# Designing a minibinder against L-rhamnose mutarotase

This site on bacterial L-rhamnose mutarotase poses a mixed chemical problem. Helices rich in acidic and amide side chains lie beside strands bearing aromatic residues and methionines, so a binder must meet greasy surfaces while finding partners for the polar groups it shields from water.

Target sequence: MKTKRYCYSCDLKDDPQLIAEYKEYHAEGNARPAITKSIKDAGIVDMQIFLTGNRMFMIMEVDETFDAQRKAEMDANNPDVQEWEQLMWKYQQSLPWAKNGEKWIELERIFKL

Starting binder, 63 residues: SENEEELKRLIKILIEKYLEEAPYALLAELHRLKKRFPKHKDIVEKEIKAAKKIAVKKPSYGV

The two are predicted to dock like this:
């Protein structure tokens, strides 16, 4: 199966308790089924999030069916996604250079072997 | 009606708070208002439609 990789960054609010709660929401076995379904239905075949301090890095792999605009339209009509996004707002904060409403910002690849 | 005026005031507050920074949160709050004010759901549905146009510009990744 051919996949494409996208890489993003987002910060968490720099509060140890909030960071711990965020990690718990994403721990194995704790995923909300409706959110997992929304991700898989969009053609996202894998996601991993890494954390150092309060800064996160996400690797997202997608199959050939993935289209970012189509996912945005699906999400805008999905109450479970809307509720989840509101909840995540408690924990996430914009990167210092982010524009209004930007949380996950796509990273520029500056080196590849 | 008095409930209609209250609903319009609440919508204005939510838009001022959420539209620019968090349109998905605005959508979640508007759906809650629609449930609270069923007799005036058409007013809320109009605002939900407008908010969706903004939300589609800012995709969610579900994390």
């Amino acid at each position: 199966m051919k996949t494409k990789r996208y890489c993003y960054s987002c910060d968490l609010k720099d509060d140890p308790q909030l960071i711990a709660e965020y990690k718990e929401y994403h721990a194995e076995g704790n995923a909300r089924p409706a959110i997992t379904k929304s991700i898989k239905d969009a053609g996202i075949v894998d996601m991993q999030i890494f954390l150092t301090g309060n800064r996160m890095f996400m690797i997202m792999e997608v199959d050939e069916t993935f289209d970012a605009q189509r996912k945005a339209e699906m999400d805008a009509n999905n109450p479970d996604v809307q509720e989840w996004e509101q909840l995540m707002w408690k924990y996430q904060q914009s990167l210092p250079w982010a524009k209004n409403g930007e949380k996950w910002i796509e990273l520029e690849r500056i080196f590849k072997l | 009606s008095e409930n209609e005026e209250e609903l319009k005031r609440l919508i204005k507050i939510l838009i001022e708070k959420y539209l620019e920074e968090a349109p998905y949160a605005l959508l979640a709050e508007l759906h809650r208002l629609k449930k609270r004010f069923p007799k005036h759901k058409d007013i809320v549905e109009k605002e939900i439609k407008a908010a969706k146009k903004i939300a589609v510009k800012k995709p969610s990744y579900g994390v």

The structures are computed and each substitution's effect is inferred from how a model rates the interface; nothing is measured. Each candidate is made from the best design so far, the parent sequence, and replaces it only by scoring above it. Residues belong to the binder unless marked as the target's.

## S60R

What does arginine do at position 60, in the binder's C-terminal loop? S60R scores below the parent sequence. The serine lies against target D75 and E85 and hydrogen-bonds to the latter. Arginine might seem to suit these acids, but the candidate cannot be placed reliably, leaving the cause unclear.

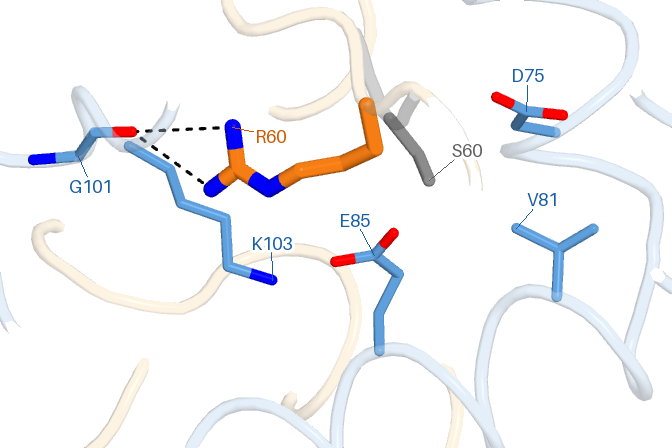
S60R, with the old side chain gray, the new one orange, and target residues including D75 and E85 blue. Only one of the repeated predictions is pictured each time, with dashes for its possible hydrogen bonds; only those that persist from model to model count as bonds in the text.

## E21V

How does valine compare with glutamate at the end of helix 1? E21V is expected to hurt. The glutamate rests against target N100, whereas valine only grazes target W89 and G101. The shorter side chain may lack the necessary reach.

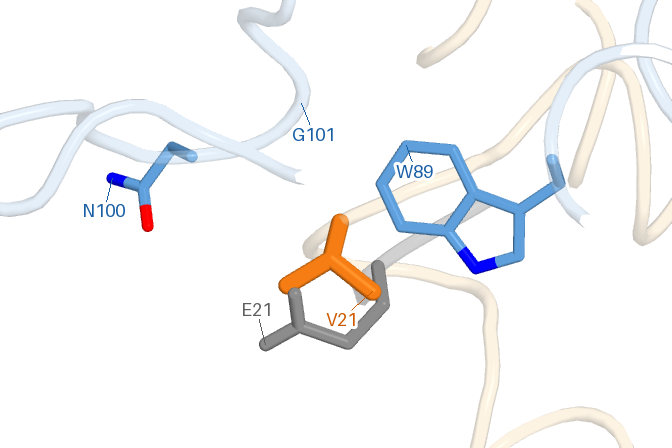
E21V beside target W89, N100 and G101.

## V56I

Does an extra carbon matter in helix 3? V56I scores about level with the parent sequence, so valine stays. Valine contacts target E73; isoleucine also meets target A72, and its backbone hydrogen-bonds to target Q69. Elsewhere, E20 gains a backbone bond to target G101 while K52 loses packing against target N77, so gains and losses may cancel.

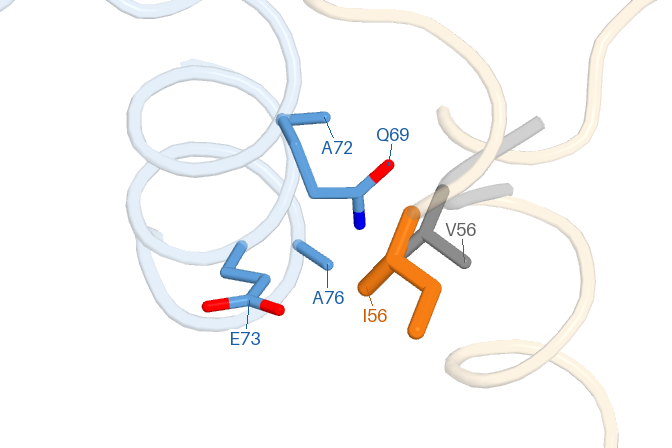
V56I among target Q69, A72, E73 and A76.

## L27Q and V56Y

What about glutamine in helix 2 with tyrosine in helix 3? L27Q with V56Y is expected to be a much weaker binder. In the parent sequence, L27 covers target A76 and Q82, and V56 meets target E73. The new arrangement is too uncertain to interpret, and neither substitution can be blamed alone.

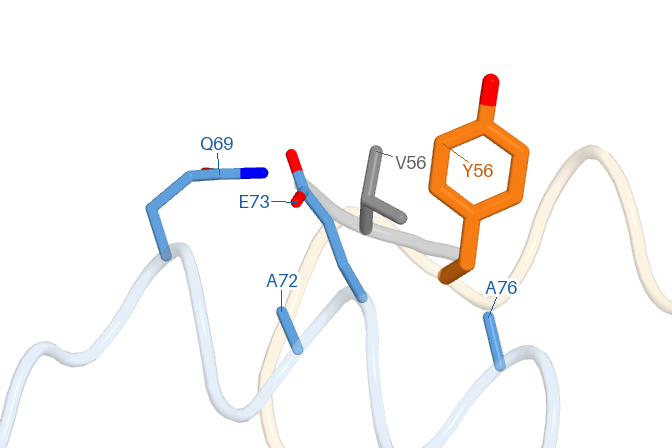
V56Y with target Q69, A72, E73 and A76.

## K52Y and G62R

How do tyrosine in helix 3 and arginine in the terminal loop fare together? K52Y with G62R scores far below the parent sequence. K52 originally hydrogen-bonds to target N77, and the G62 backbone to target W84. Crowding is possible, but there is no dependable model of the new complex to show it.

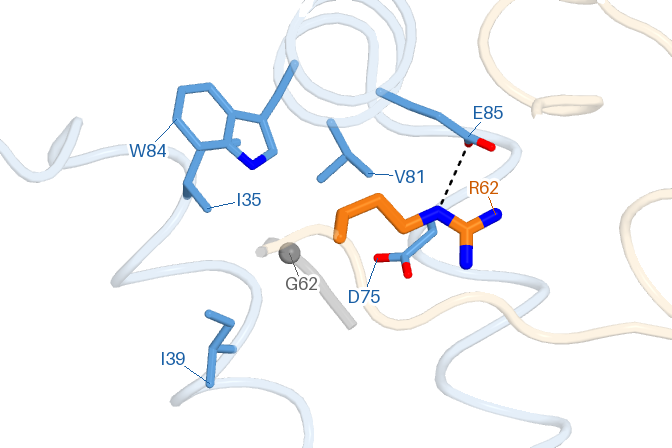
G62R near target I35, I39, D75 and W84.

## P59S

What happens when the terminal loop's proline becomes serine? P59S is expected to hurt. Proline sits against target A72, while the serine's placement is uncertain. Because proline restricts backbone motion, it may help hold this loop in shape.

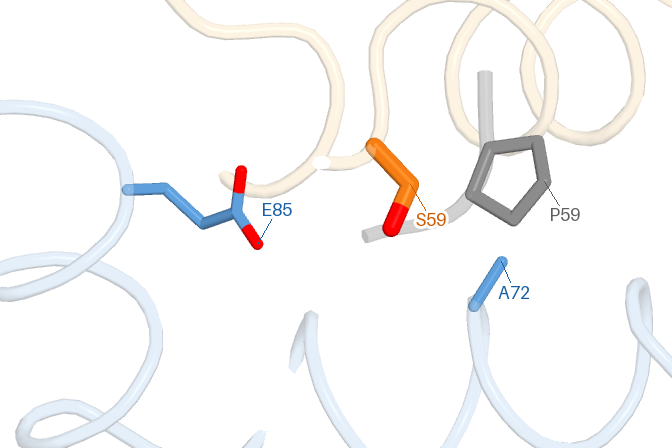
P59S alongside target A72 and E85.

## G62N

What does asparagine do in place of the loop's glycine? G62N scores above the parent sequence and is carried forward. Glycine offers a backbone hydrogen bond to target W84. Asparagine keeps it, adds another to target E85, and nestles against target I39 and V81 while hydrogen-bonding to target S38, K71 and D75.

An amide both donates and accepts hydrogen bonds, which plausibly suits this mix of hydroxyl, amine and acid. The gain appears to outweigh the lost packing of P59 against target A72 and S60 against target D75.

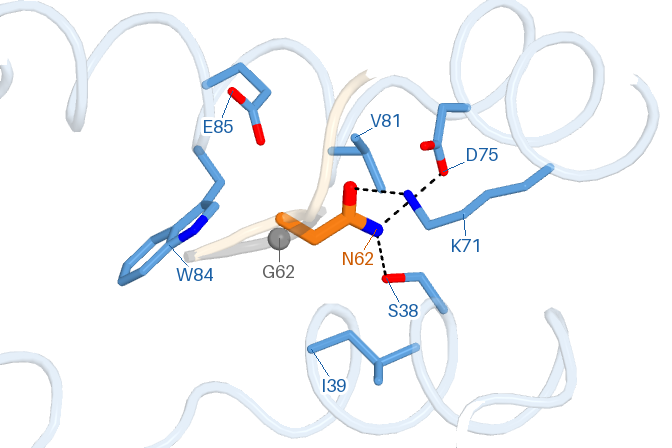
G62N amid target S38, I39, K71, D75, V81, W84 and E85.

## Y18T and H31S

What follows when rings in helices 1 and 2 give way to small alcohols? Together, Y18T and H31S are expected to hurt greatly. Y18 brushes target Q86, and threonine has no lasting contact; position 31 skims target Q82 either way. Despite new contacts in the terminal loop, Y24 loses packing against target Q82 and A28 against target E83. One or both rings may help position helix 2.

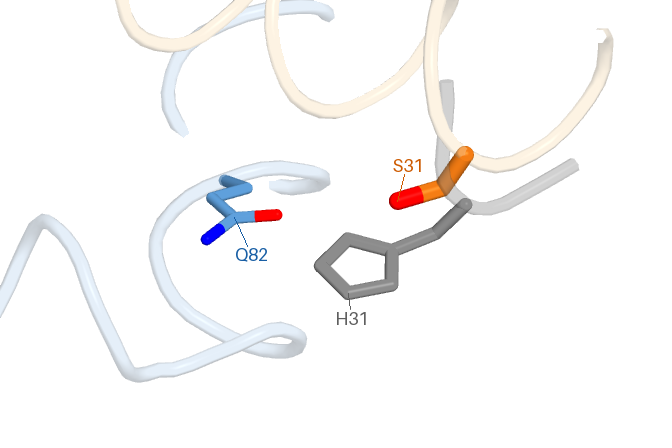
H31S next to target Q82.

## E20A and R32F

How does the design respond to nonpolar replacements for charges in helices 1 and 2? E20A with R32F scores far below the parent sequence. E20 only grazes target N100 and G101, but R32 forms a salt bridge with target E83 and a hydrogen bond to target Q86. Losing arginine is the likelier cause, though the substitutions come together and the new placement is unreliable.

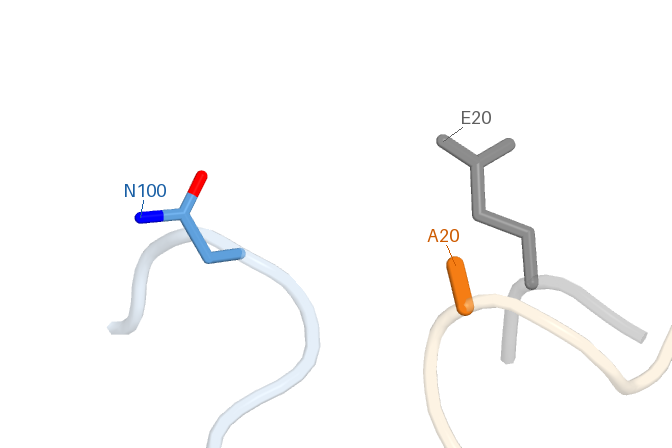
E20A next to target N100.

## H31N

What does asparagine do at position 31 of helix 2? H31N is expected to help and joins the parent sequence. Histidine makes only glancing contact with target Q82, whereas asparagine hydrogen-bonds to it. Its amide probably has a better geometry for pairing with the glutamine.

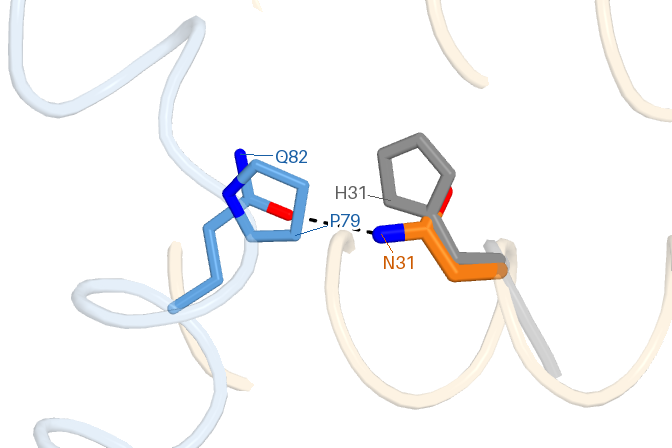
H31N with target P79 and Q82.

## A25G

Does a methyl group matter at position 25 of helix 2? A25G scores about the same as the parent sequence and is not kept. Alanine rests on target Q86, which glycine scarcely reaches, suggesting that this contact contributes little.

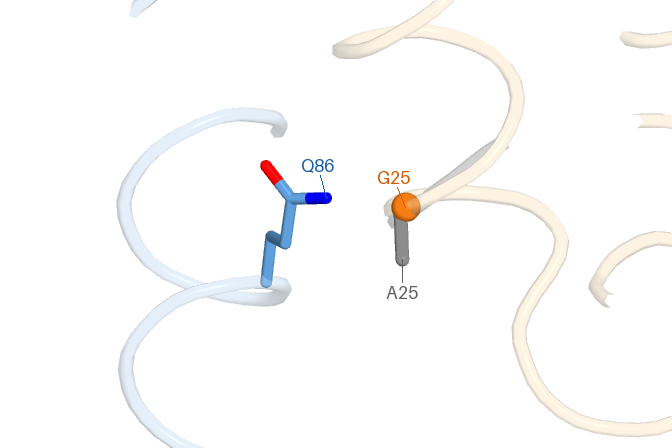
A25G beside target Q86.

## K52M

How does methionine compare with lysine in helix 3? With K52M, the candidate is expected to be a much weaker binder. Lysine lies along target A76 and N77 and hydrogen-bonds to the latter; methionine merely brushes them. The side chains are similar in size, so lysine's charged, hydrogen-bonding tip probably matters, as the earlier K52Y pair also allows.

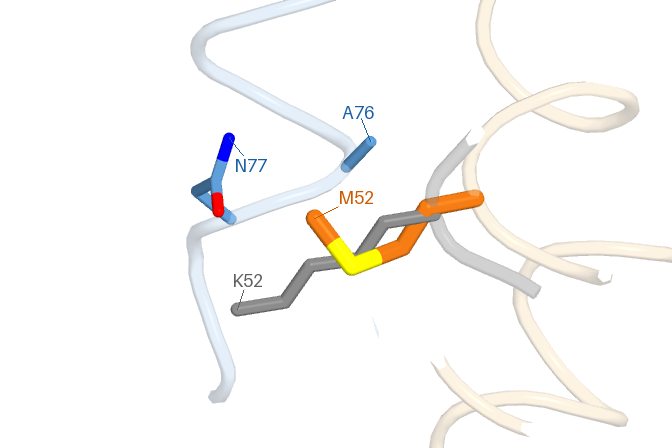
K52M beside target A76 and N77.

## N31G and S60Y

What comes of glycine in helix 2 with tyrosine in the terminal loop? N31G and S60Y together score far below the parent sequence. Glycine gives up the hydrogen bond to target Q82, and A28 loses contact with target Q86. Tyrosine reaches target V81 but bonds to the backbone of target E85, where serine bonds to the side chain. Either substitution could be responsible.

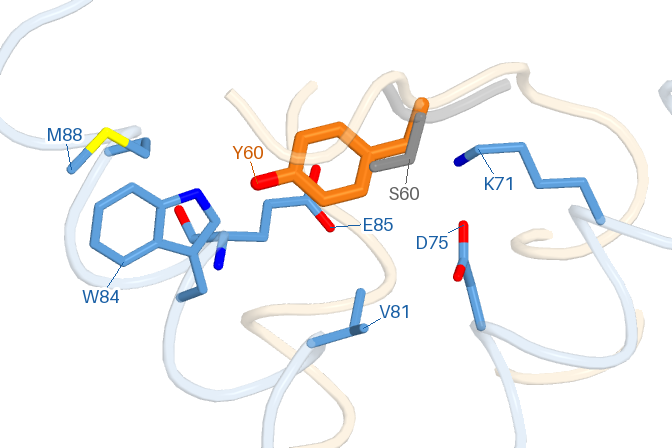
S60Y among target K71, V81, W84 and E85.

## Y24R and R32K

How do arginine at 24 and lysine at 32 affect helix 2? Y24R with R32K is expected to hurt badly. Arginine keeps most of the tyrosine's neighbours, loses target A76 and gains a salt bridge with target E85. Lysine retains the hydrogen bond to target Q86 but drops the salt bridge with target E83. Packing also thins at A28, K52 and S60, and the new charge pair apparently cannot compensate.

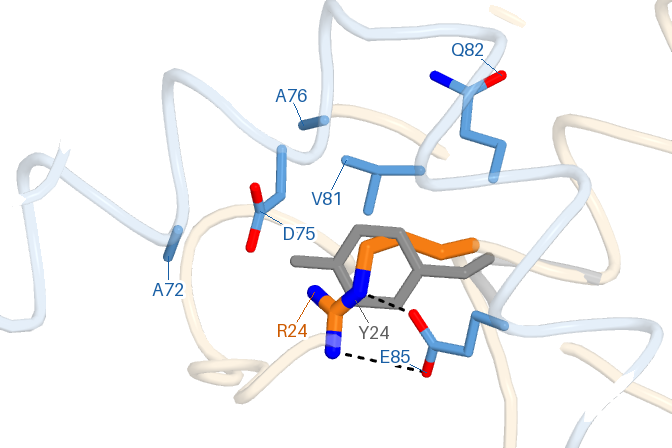
Y24R with target D75, A76, Q82 and E85.

## A22N and S60R

What if asparagine in the loop before helix 2 accompanies arginine at 60? The A22N and S60R candidate is expected to be a stronger binder and becomes the parent sequence. N22 keeps alanine's contact with target W89 and adds a hydrogen bond to the backbone of target E85. R60 replaces serine's hydrogen bond to target E85 with a salt bridge, lies against target K103 and bonds to the backbone of target G101.

S60R alone scores below the starting design, so the gain may come from N22, from the pairing, or from arginine behaving differently now that N31 and N62 are present.

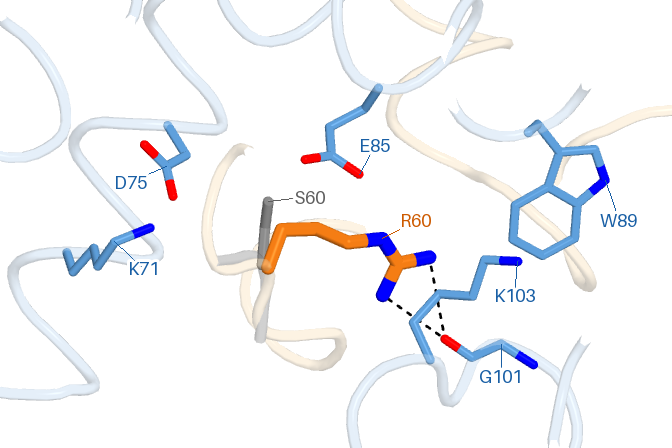
S60R among target K71, E85, G101 and K103.

## N62Y

What does an aromatic ring do at loop position 62? N62Y scores far below the parent sequence. Asparagine's hydrogen-bond network disappears, leaving tyrosine against target E85, and nearby K58 and R60 lose contacts too. The ring is probably too large for the space that the amide fills.

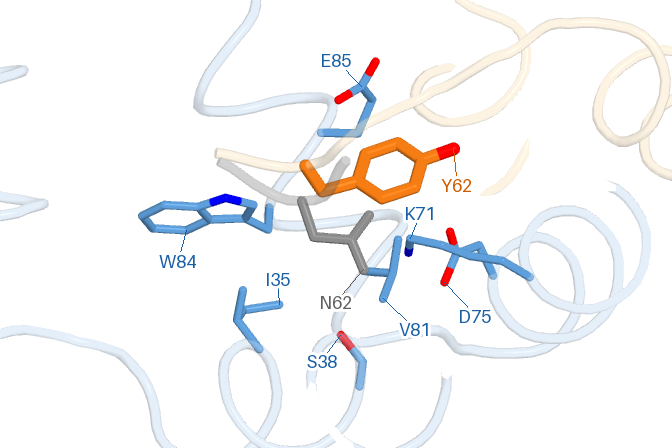
N62Y near target S38, K71, D75 and E85.

## R60K

Does the kind of positive charge at loop position 60 matter? R60K is expected to hurt, so arginine stays. Lysine keeps the backbone bond to target K71 and still touches target E85, but lacks the salt bridge and the bond to target G101. In this setting, arginine's broad, branched tip seems better able to span these partners.

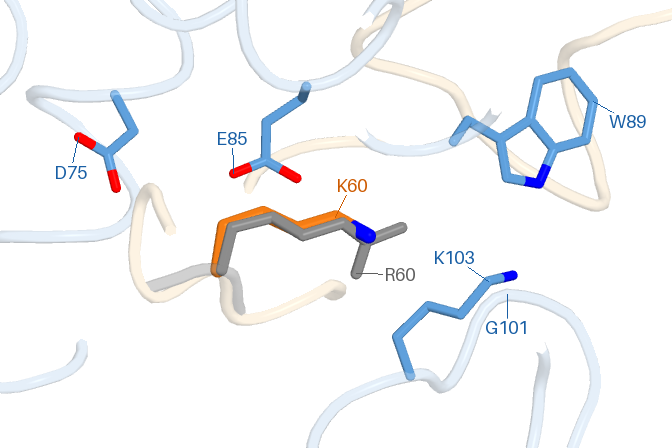
R60K with target E85, G101 and K103.

## What this target wants from a binder

The best design carries A22N, H31N, S60R and G62N. It scores far above the start, and its interface is predicted with confidence.

Final sequence: SENEEELKRLIKILIEKYLEENPYALLAELNRLKKRFPKHKDIVEKEIKAAKKIAVKKPRYNV

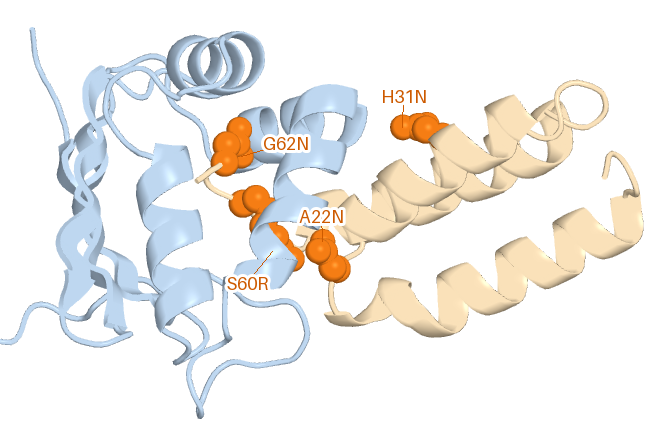
The final complex, with the target pale blue, the binder pale orange and side chains that differ from the start as orange spheres.

The predictions favor a terminal loop that combines greasy and polar contacts. Y61 and V63 lie against the target's strand residues, including target M58, and against target W104, although neither binder position is varied here. Position 62 does best with a compact amide. In the final setting, position 60 favors arginine over lysine facing target E85, whose backbone N22 also engages.

Along helix 2, the predictions favor asparagine at 31 for target Q82. They also support keeping aromatic Y24, nonpolar L27 and the R32 salt bridge to target E83, though that evidence comes from paired substitutions. In helix 3, lysine is favored at 52, opposite target N77.

The predictions argue against bulky residues at 62, removing the charge at 21 or 52, and trading proline for serine at 59. Overall, they favor polar side chains sized to reach specific partners while leaving the surrounding packing largely intact.